Mutating a minibinder against a Coprococcus DUF551 protein

The target is a DUF551 domain-containing protein from Coprococcus, possibly just one domain of it.

Target sequence: MSNGWIPTTERLPDQREFIESYVQSAYAAEFLVTIEGADKATTLYYSQTGVWFDEQREPYKVVAWMPLPERYKG

Starting binder: SLSKAEKYAIELDKIAKKFGVPKEIAERLQIFVNSVEGAEELGIKISKEDKKESFRILASYMKSSGVKYNFSVDDLLKDMEEAVDEVN

A model of the two together, with the target as the first chain:
Amino acid sequence: MSNGWIPTTERLPDQREFIESYVQSAYAAEFLVTIEGADKATTLYYSQTGVWFDEQREPYKVVAWMPLPERYKG
Amino acid sequence: SLSKAEKYAIELDKIAKKFGVPKEIAERLQIFVNSVEGAEELGIKISKEDKKESFRILASYMKSSGVKYNFSVDDLLKDMEEAVDEVN
């Protein structure tokens, strides 16, 4: 069923998830996403108004998302 | 007195009714209110400019969506930005 991915049709990030993933320089949260029709996962920003967008501020349709993993600390 | 999230809920509801925004847009305004509430609960400060940028992103989303609205998206954006100035 779930492999860590959350379909956007099931739920979007809540306020806690948003704040925990907030990137101050981007003024938005950042998540791993599957963009509709894309072959590979990528990252996008997620705005306070629930819009998925890239560094050029272009919006995208996202079908699934999940939190970024913690950075490597090894 | 009212929290920032409650003040935003009131102001954005007035704006949503003024323009007659579709349900999808009203839901995104609710996402904004929830994010302000979450930031208040966690003691995280989100600046006025960050809030305005989120509304600019929403306007960009609306313009790129192909939906033909019965109102100017730029007029809606102006009112949303004014709400940020008022509530902060």
């Amino acid at each position: 069923m779930s492999n860590g991915w959350i379909p956007t049709t099931e739920r979007l990030p809540d306020q806690r998830e948003f704040i925990e993933s907030y990137v101050q320089s981007a003024y938005a949260a950042e998540f791993l996403v599957t963009i509709e029709g894309a072959d590979k996962a990528t990252t996008l920003y997620y705005s306070q108004t629930g819009v998925w967008f890239d560094e050029q501020r272009e919006p995208y349709k996202v079908v699934a998302w999940m939190p970024l993993p913690e950075r490597y600390k090894g | 007195s009212l929290s920032k999230a409650e003040k935003y809920a009131i102001e954005l509801d007035k704006i949503a009714k003024k323009f007659g925004v579709p349900k999808e847009i009203a839901e995104r305004l609710q996402i904004f209110v929830n994010s302000v509430e979450g930031a208040e609960e966690l003691g995280i400060k989100i600046s006025k400019e960050d809030k305005k940028e989120s509304f600019r992103i929403l306007a960009s989303y609306m313009k790129s969506s192909g939906v033909k609205y019965n109102f100017s998206v730029d007029d809606l954006l102006k009112d949303m930005e004014e709400a940020v100035d008022e509530v902060n």

Every structure and binding outcome here is a computational prediction, not a measurement.

1. In binder helix 3, S54 touches target Q48 and hydrogen-bonds through its backbone to T49, while I57 rests against target V51, F53 and R57. What does S54H+I57W do? It scores far below the starting design, which remains the current lead. No reliable bound arrangement emerges. Both side chains grow, so crowding is plausible, though neither mutation can be singled out.

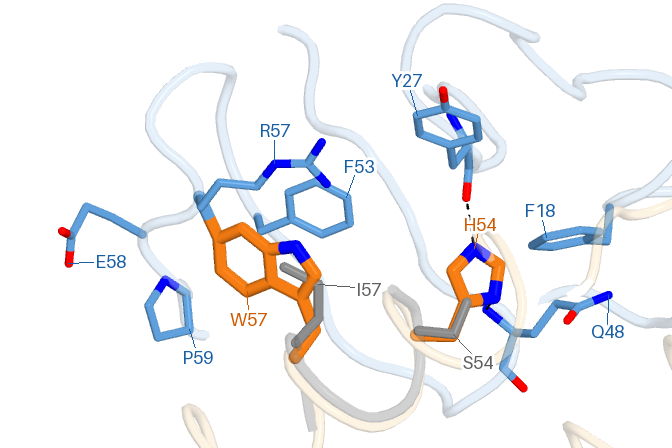
S54H+I57W near target Y27, Q48, F53 and R57, with old side chains gray, new ones orange and target residues blue. Only one of the repeated predictions is pictured each time, with dashes for its possible hydrogen bonds; the discussion ignores those that don't recur across predictions.

2. Binder L42, in helix 2, contacts target I19, and binder S54 sits against target Q48 and T49. How does L42F+S54Q compare? The pair is predicted to diminish binding and is dropped. F42 keeps the I19 contact, and Q54 hydrogen-bonds to the target backbone at Y27 and Q48, but binder I46 loses Q48. Fitting in larger side chains may cost more than the new bonds return.

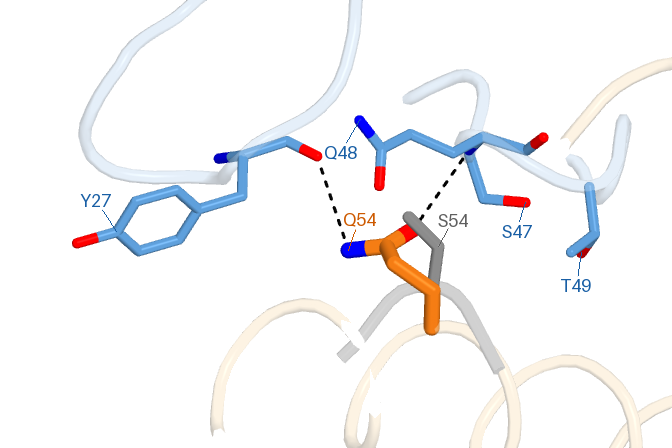
S54Q beside target Y27, S47, Q48 and T49.

3. What follows from S54Y+I57D, which replaces the serine beside target Q48 and T49 and the isoleucine covering target V51, F53 and R57? The design scores below the current lead. Y54 lies against Q48 and T49, and D57 forms a salt bridge with R57 but gives up F53. Binder F32 and I46 also lose packing against Q48. A charge pair may be poor compensation for lost hydrophobic cover.

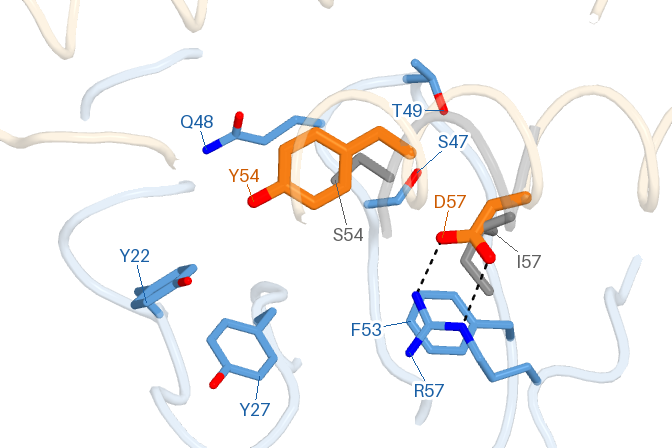
S54Y+I57D among target Y27, Q48, T49, F53 and R57.

4. Binder I31, in helix 2, meets target T49 and G50, and binder I57 meets target V51, F53 and R57. Does I31R+I57L help or hurt? Predicted binding diminishes, so the starting design stays. R31 only skims the surface around T49 and G50, whereas L57 keeps all of isoleucine's partners. Looser packing at position 31 may be the cause, although leucine's different shape could also matter.

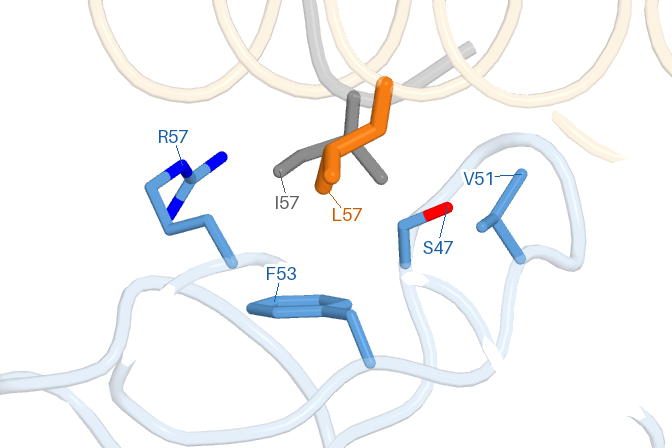
I57L facing target S47, V51, F53 and R57.

5. Binder L42 touches target I19, while S60, in binder helix 3, only grazes target R57 and P59. How does L42E+S60I fare? It scores above the starting design and becomes the current lead. E42 still touches I19, and I60 now settles against R57 and P59. Isoleucine plausibly suits the proline ring and the hydrocarbon stretch of arginine, but its effect cannot be separated from that of L42E.

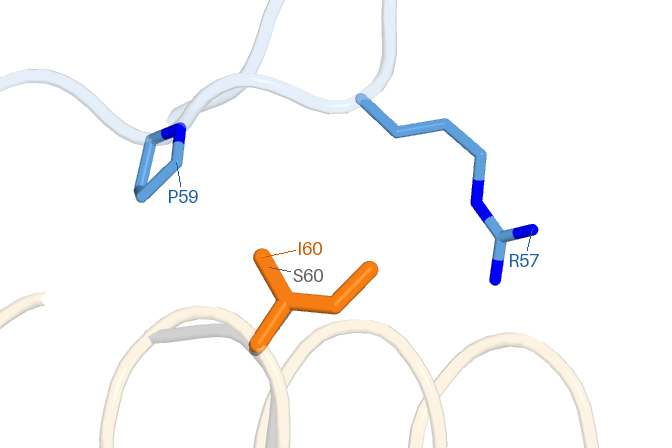
S60I next to target R57 and P59.

6. Binder K4, in helix 1, has no lasting target contact, and binder I31 lies against target T49 and G50. What is the effect of K4L+I31K? The pair is predicted to boost binding, and both mutations are carried forward. L4 stays off the interface and K31 keeps T49. Binder R28 gains packing against T49, while binder S54 trades its backbone bond to T49 for a hydrogen bond to Q48. The gain could reflect this adjusted fit or leucine's preference for helices; the contacts do not settle it.

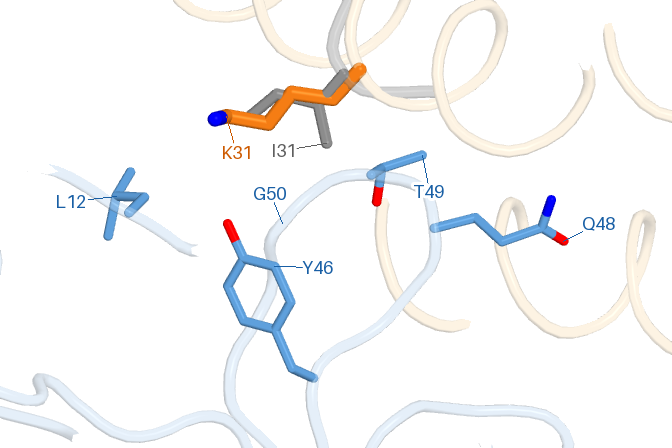
I31K near target L12, Y46, Q48, T49 and G50.

7. Binder F32, in helix 2, contacts target Q48 and T49 and shares a backbone hydrogen bond with Q48. Binder F55, in helix 3, also touches T49. What happens with F32Y+F55Q? The result falls far below the current lead. Y32 keeps the packing without the backbone bond, and Q55 has no steady target partner. Both mutations add polarity, which may spoil a nonpolar seat for the methyl group of T49.

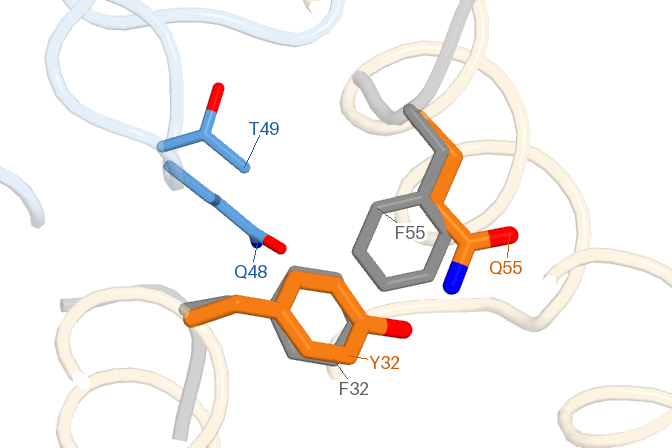
F32Y+F55Q around target Q48 and T49.

8. Binder F32 holds target Q48 and T49, while K51, in binder helix 3, just brushes Q48. Where does F32W+K51H land? It scores about level with the current lead and is not kept. W32 preserves the packing and the backbone bond, and H51 remains marginal, but binder I46 and F55 lose their target contacts. Position 32 seems to accept a larger aromatic ring, unless the two mutations offset each other.

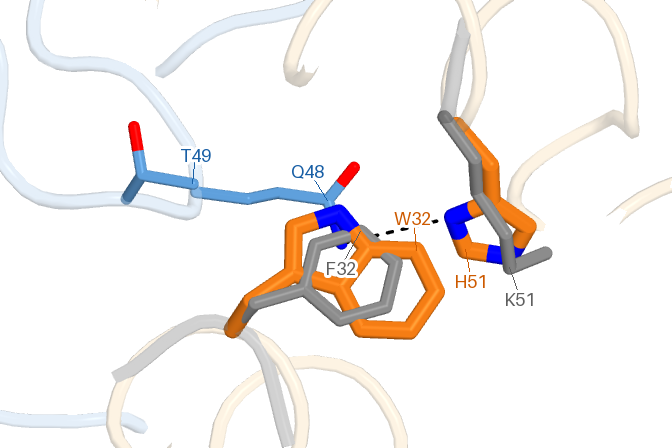
F32W+K51H alongside target Q48 and T49.

9. In the current lead, E53 of binder helix 3 leans against target Y27. What does E53L do alone? It is predicted to diminish binding sharply, so the glutamate stays. L53 touches target Y27 and R57, so it does not lack partners. Charge is a likelier explanation: glutamate forms a salt bridge with R57 in the starting design, and leucine cannot complement that positive side chain.

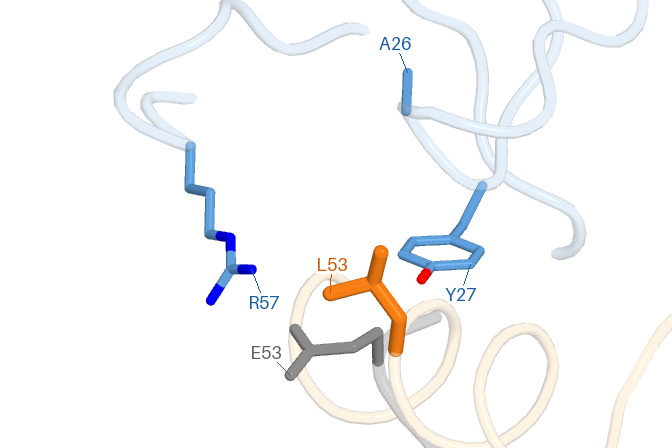
E53L with target A26, Y27 and R57.

10. Binder I57 covers target V51, F53 and R57, and its helix 3 neighbor L58 touches target T49. How does I57G+L58Q turn out? It scores far below the current lead, and the binder cannot be placed on the target with any certainty. The pair removes adjacent hydrophobic side chains, and glycine tends to weaken helices, so both the binding face and its support may suffer.

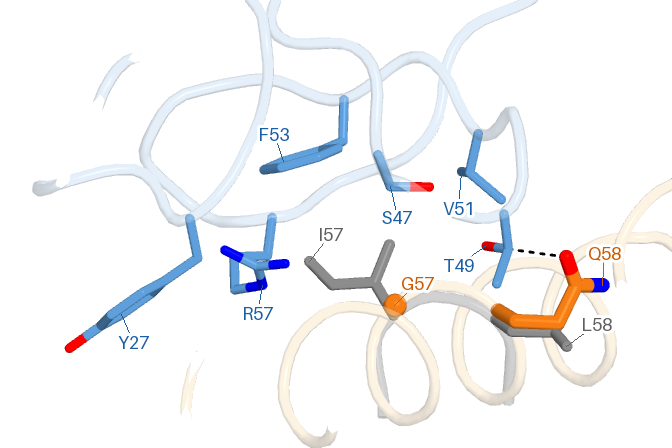
I57G+L58Q near target T49, V51, F53 and R57.

11. Farther along binder helix 3, Y61 rests on target V51. What comes of Y61I? Predicted binding diminishes greatly, and tyrosine is retained. There is no dependable model of the complex from which to read contacts. Since this mutation comes alone, it suggests that hydrophobicity is not enough here and that tyrosine's reach, flat ring or hydroxyl matters.

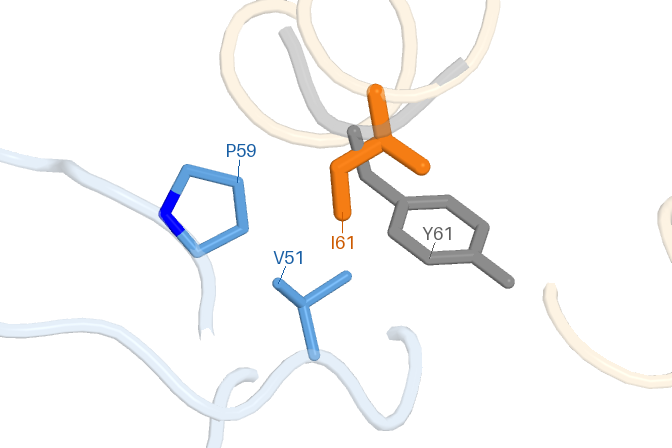
Y61I beside target V51 and P59.

12. Binder K31 touches target T49, and binder F32 touches target Q48 and T49. How does K31Y+F32Y score? It comes in below the current lead. Yet Y31 reaches target Q15, F18, Y46 and Q48 and hydrogen-bonds to the P13 backbone, while Y32 keeps phenylalanine's contacts. Binder I46 loses Q48, and binder S54 rearranges its hydrogen bonds. These contacts do not readily explain the drop, though F32Y also appears in step 7, so its hydroxyl may carry a cost.

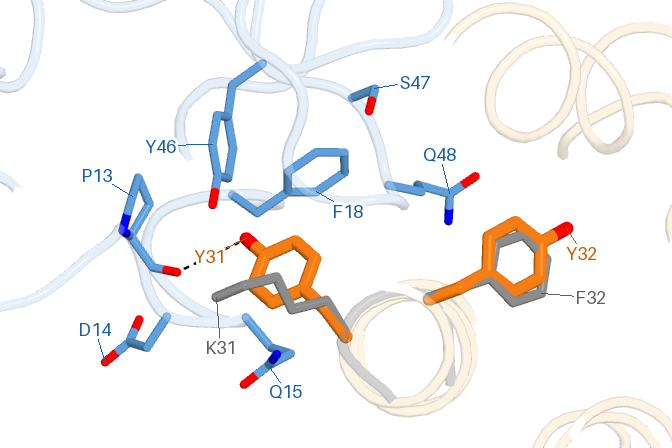
K31Y+F32Y among target P13, Q15, F18, Y46 and Q48.

13. With binder F55 against target T49 and binder I57 against target V51, F53 and R57, what does F55Y+I57T bring? It is predicted to diminish binding by a wide margin and is discarded. T57 retains V51 and F53 and hydrogen-bonds to R57, but Y55 loses its hold on T49, as Q55 does in step 7. Added hydroxyls may be unwelcome on this largely nonpolar face, although either mutation could dominate.

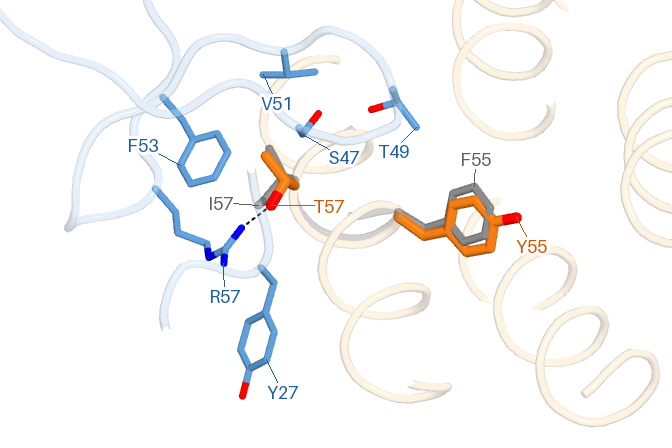
F55Y+I57T facing target T49, V51, F53 and R57.

14. Binder K51 makes only glancing contact with target Q48. What does K51A change? It scores above the current lead and takes its place. A51 has no steady target contact, but along helix 3, binder E49, D50 and S64 gain packing against target Y27, Y22 and P59, respectively. Helix 2 gives up some contacts, including the backbone bond of F32. Small, helix-favoring alanine may let helix 3 sit more snugly on the target.

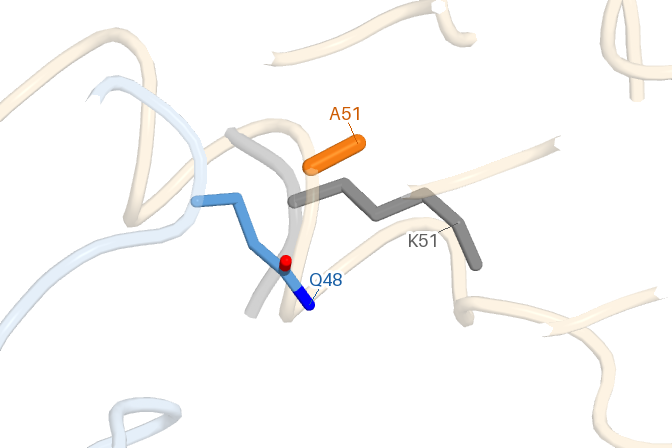
K51A near target Q48.

15. In binder helix 3, D50 hydrogen-bonds to target Y22 and Q48 and lies against Y22 and Y27, while binder L58 now only skims target T49 and V51. What is the result of D50Y+L58Y? The pair scores far below the current lead. Y58 makes fuller contact with T49 and V51. Y50 touches Y22 and Q48 and bonds to Q48 through its backbone, but loses Y27 and the hydrogen bond to Y22. Losing a compact hydrogen-bond acceptor, adding bulk, or both could be responsible.

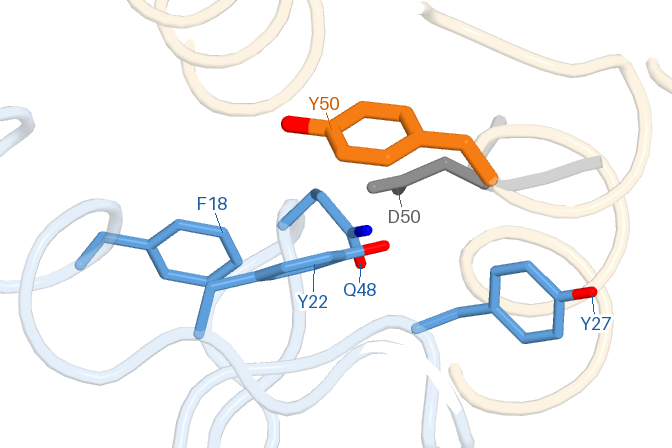
D50Y among target F18, Y22, Y27 and Q48.

16. Binder F32 sits against target Q48 and T49, and S64, in binder helix 3, touches target P59. How does F32K+S64V perform? Predicted binding diminishes steeply, and neither mutation is kept. V64 retains P59. K32 hydrogen-bonds to Q48 but leaves T49, and binder S35 loses its own bond to Q48. Binder E49 and D50 also lose the packing gained in step 14. A flexible, charged chain probably replaces the ring poorly, though S64V may contribute.

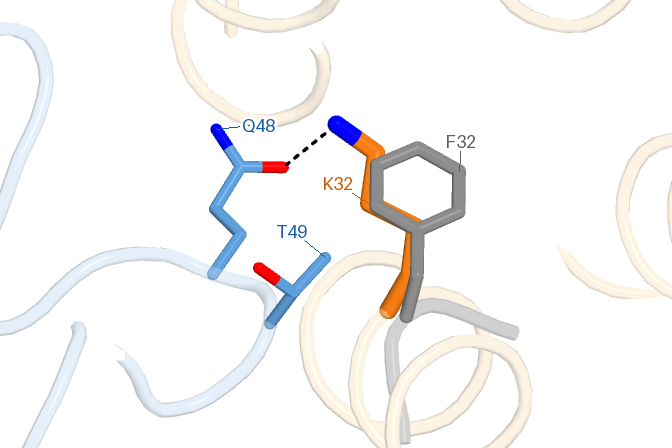
F32K next to target Q48 and T49.

17. Binder L58 lightly contacts target T49 and V51. What does L58H do by itself? It scores below the current lead, so leucine stays. H58 presses more firmly on T49, but closer contact need not be favorable. Histidine's polar ring may lose water here without finding a hydrogen-bond partner, an idea consistent with the glutamine and tyrosine variants in steps 10 and 15.

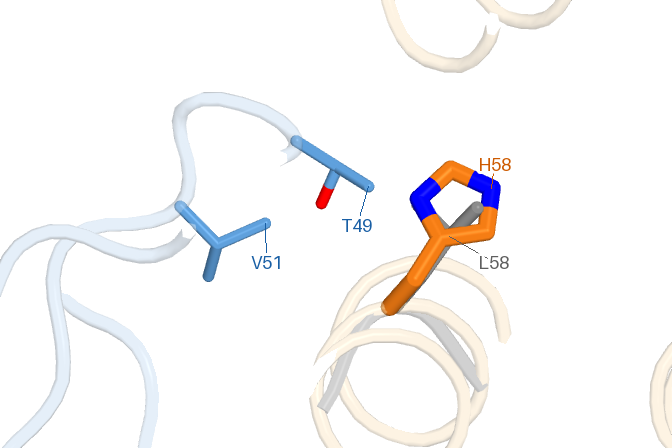
L58H beside target T49 and V51.

The best design overall comes from step 14. It carries K4L+I31K+L42E+K51A+S60I, scores far above the start and has a confidently predicted interface.

Final binder: SLSLAEKYAIELDKIAKKFGVPKEIAERLQKFVNSVEGAEEEGIKISKEDAKESFRILAIYMKSSGVKYNFSVDDLLKDMEEAVDEVN

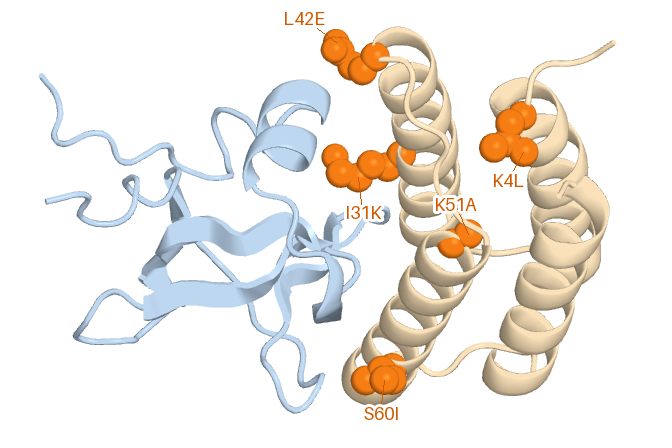
The final complex, with the target pale blue, the binder pale orange and side chains that differ from the start as orange spheres.

The predictions favor a binder whose helices 2 and 3 close around the target's Q48 and T49 loop. Binder position 32 suits phenylalanine, or perhaps tryptophan, with phenylalanine at 55 and leucine at 58. The neighboring target surface of V51, F53, R57 and P59 favors isoleucine at binder position 57, tyrosine at 61 and possibly isoleucine at 60. Among these, only positions 58 and 61 are tested by single mutations.

Around that core, the predictions favor polar partners: binder E53 opposite target R57, and binder D50 bonding to target Y22 and Q48. In the final model, binder K31 hydrogen-bonds to target Y46, while the unmutated binder R28 and S35 bond to the target's T49 and G50 backbone and to its Q15 and Q48, respectively. Small residues appear preferable at binder positions 51 and 54.

The changes to avoid, by these predictions, are enlarging binder S54, replacing E53 with a hydrophobic residue, removing the ring of Y61, and adding polarity at 32, 55, 57 or 58, even when the model shows a new hydrogen bond or salt bridge in return.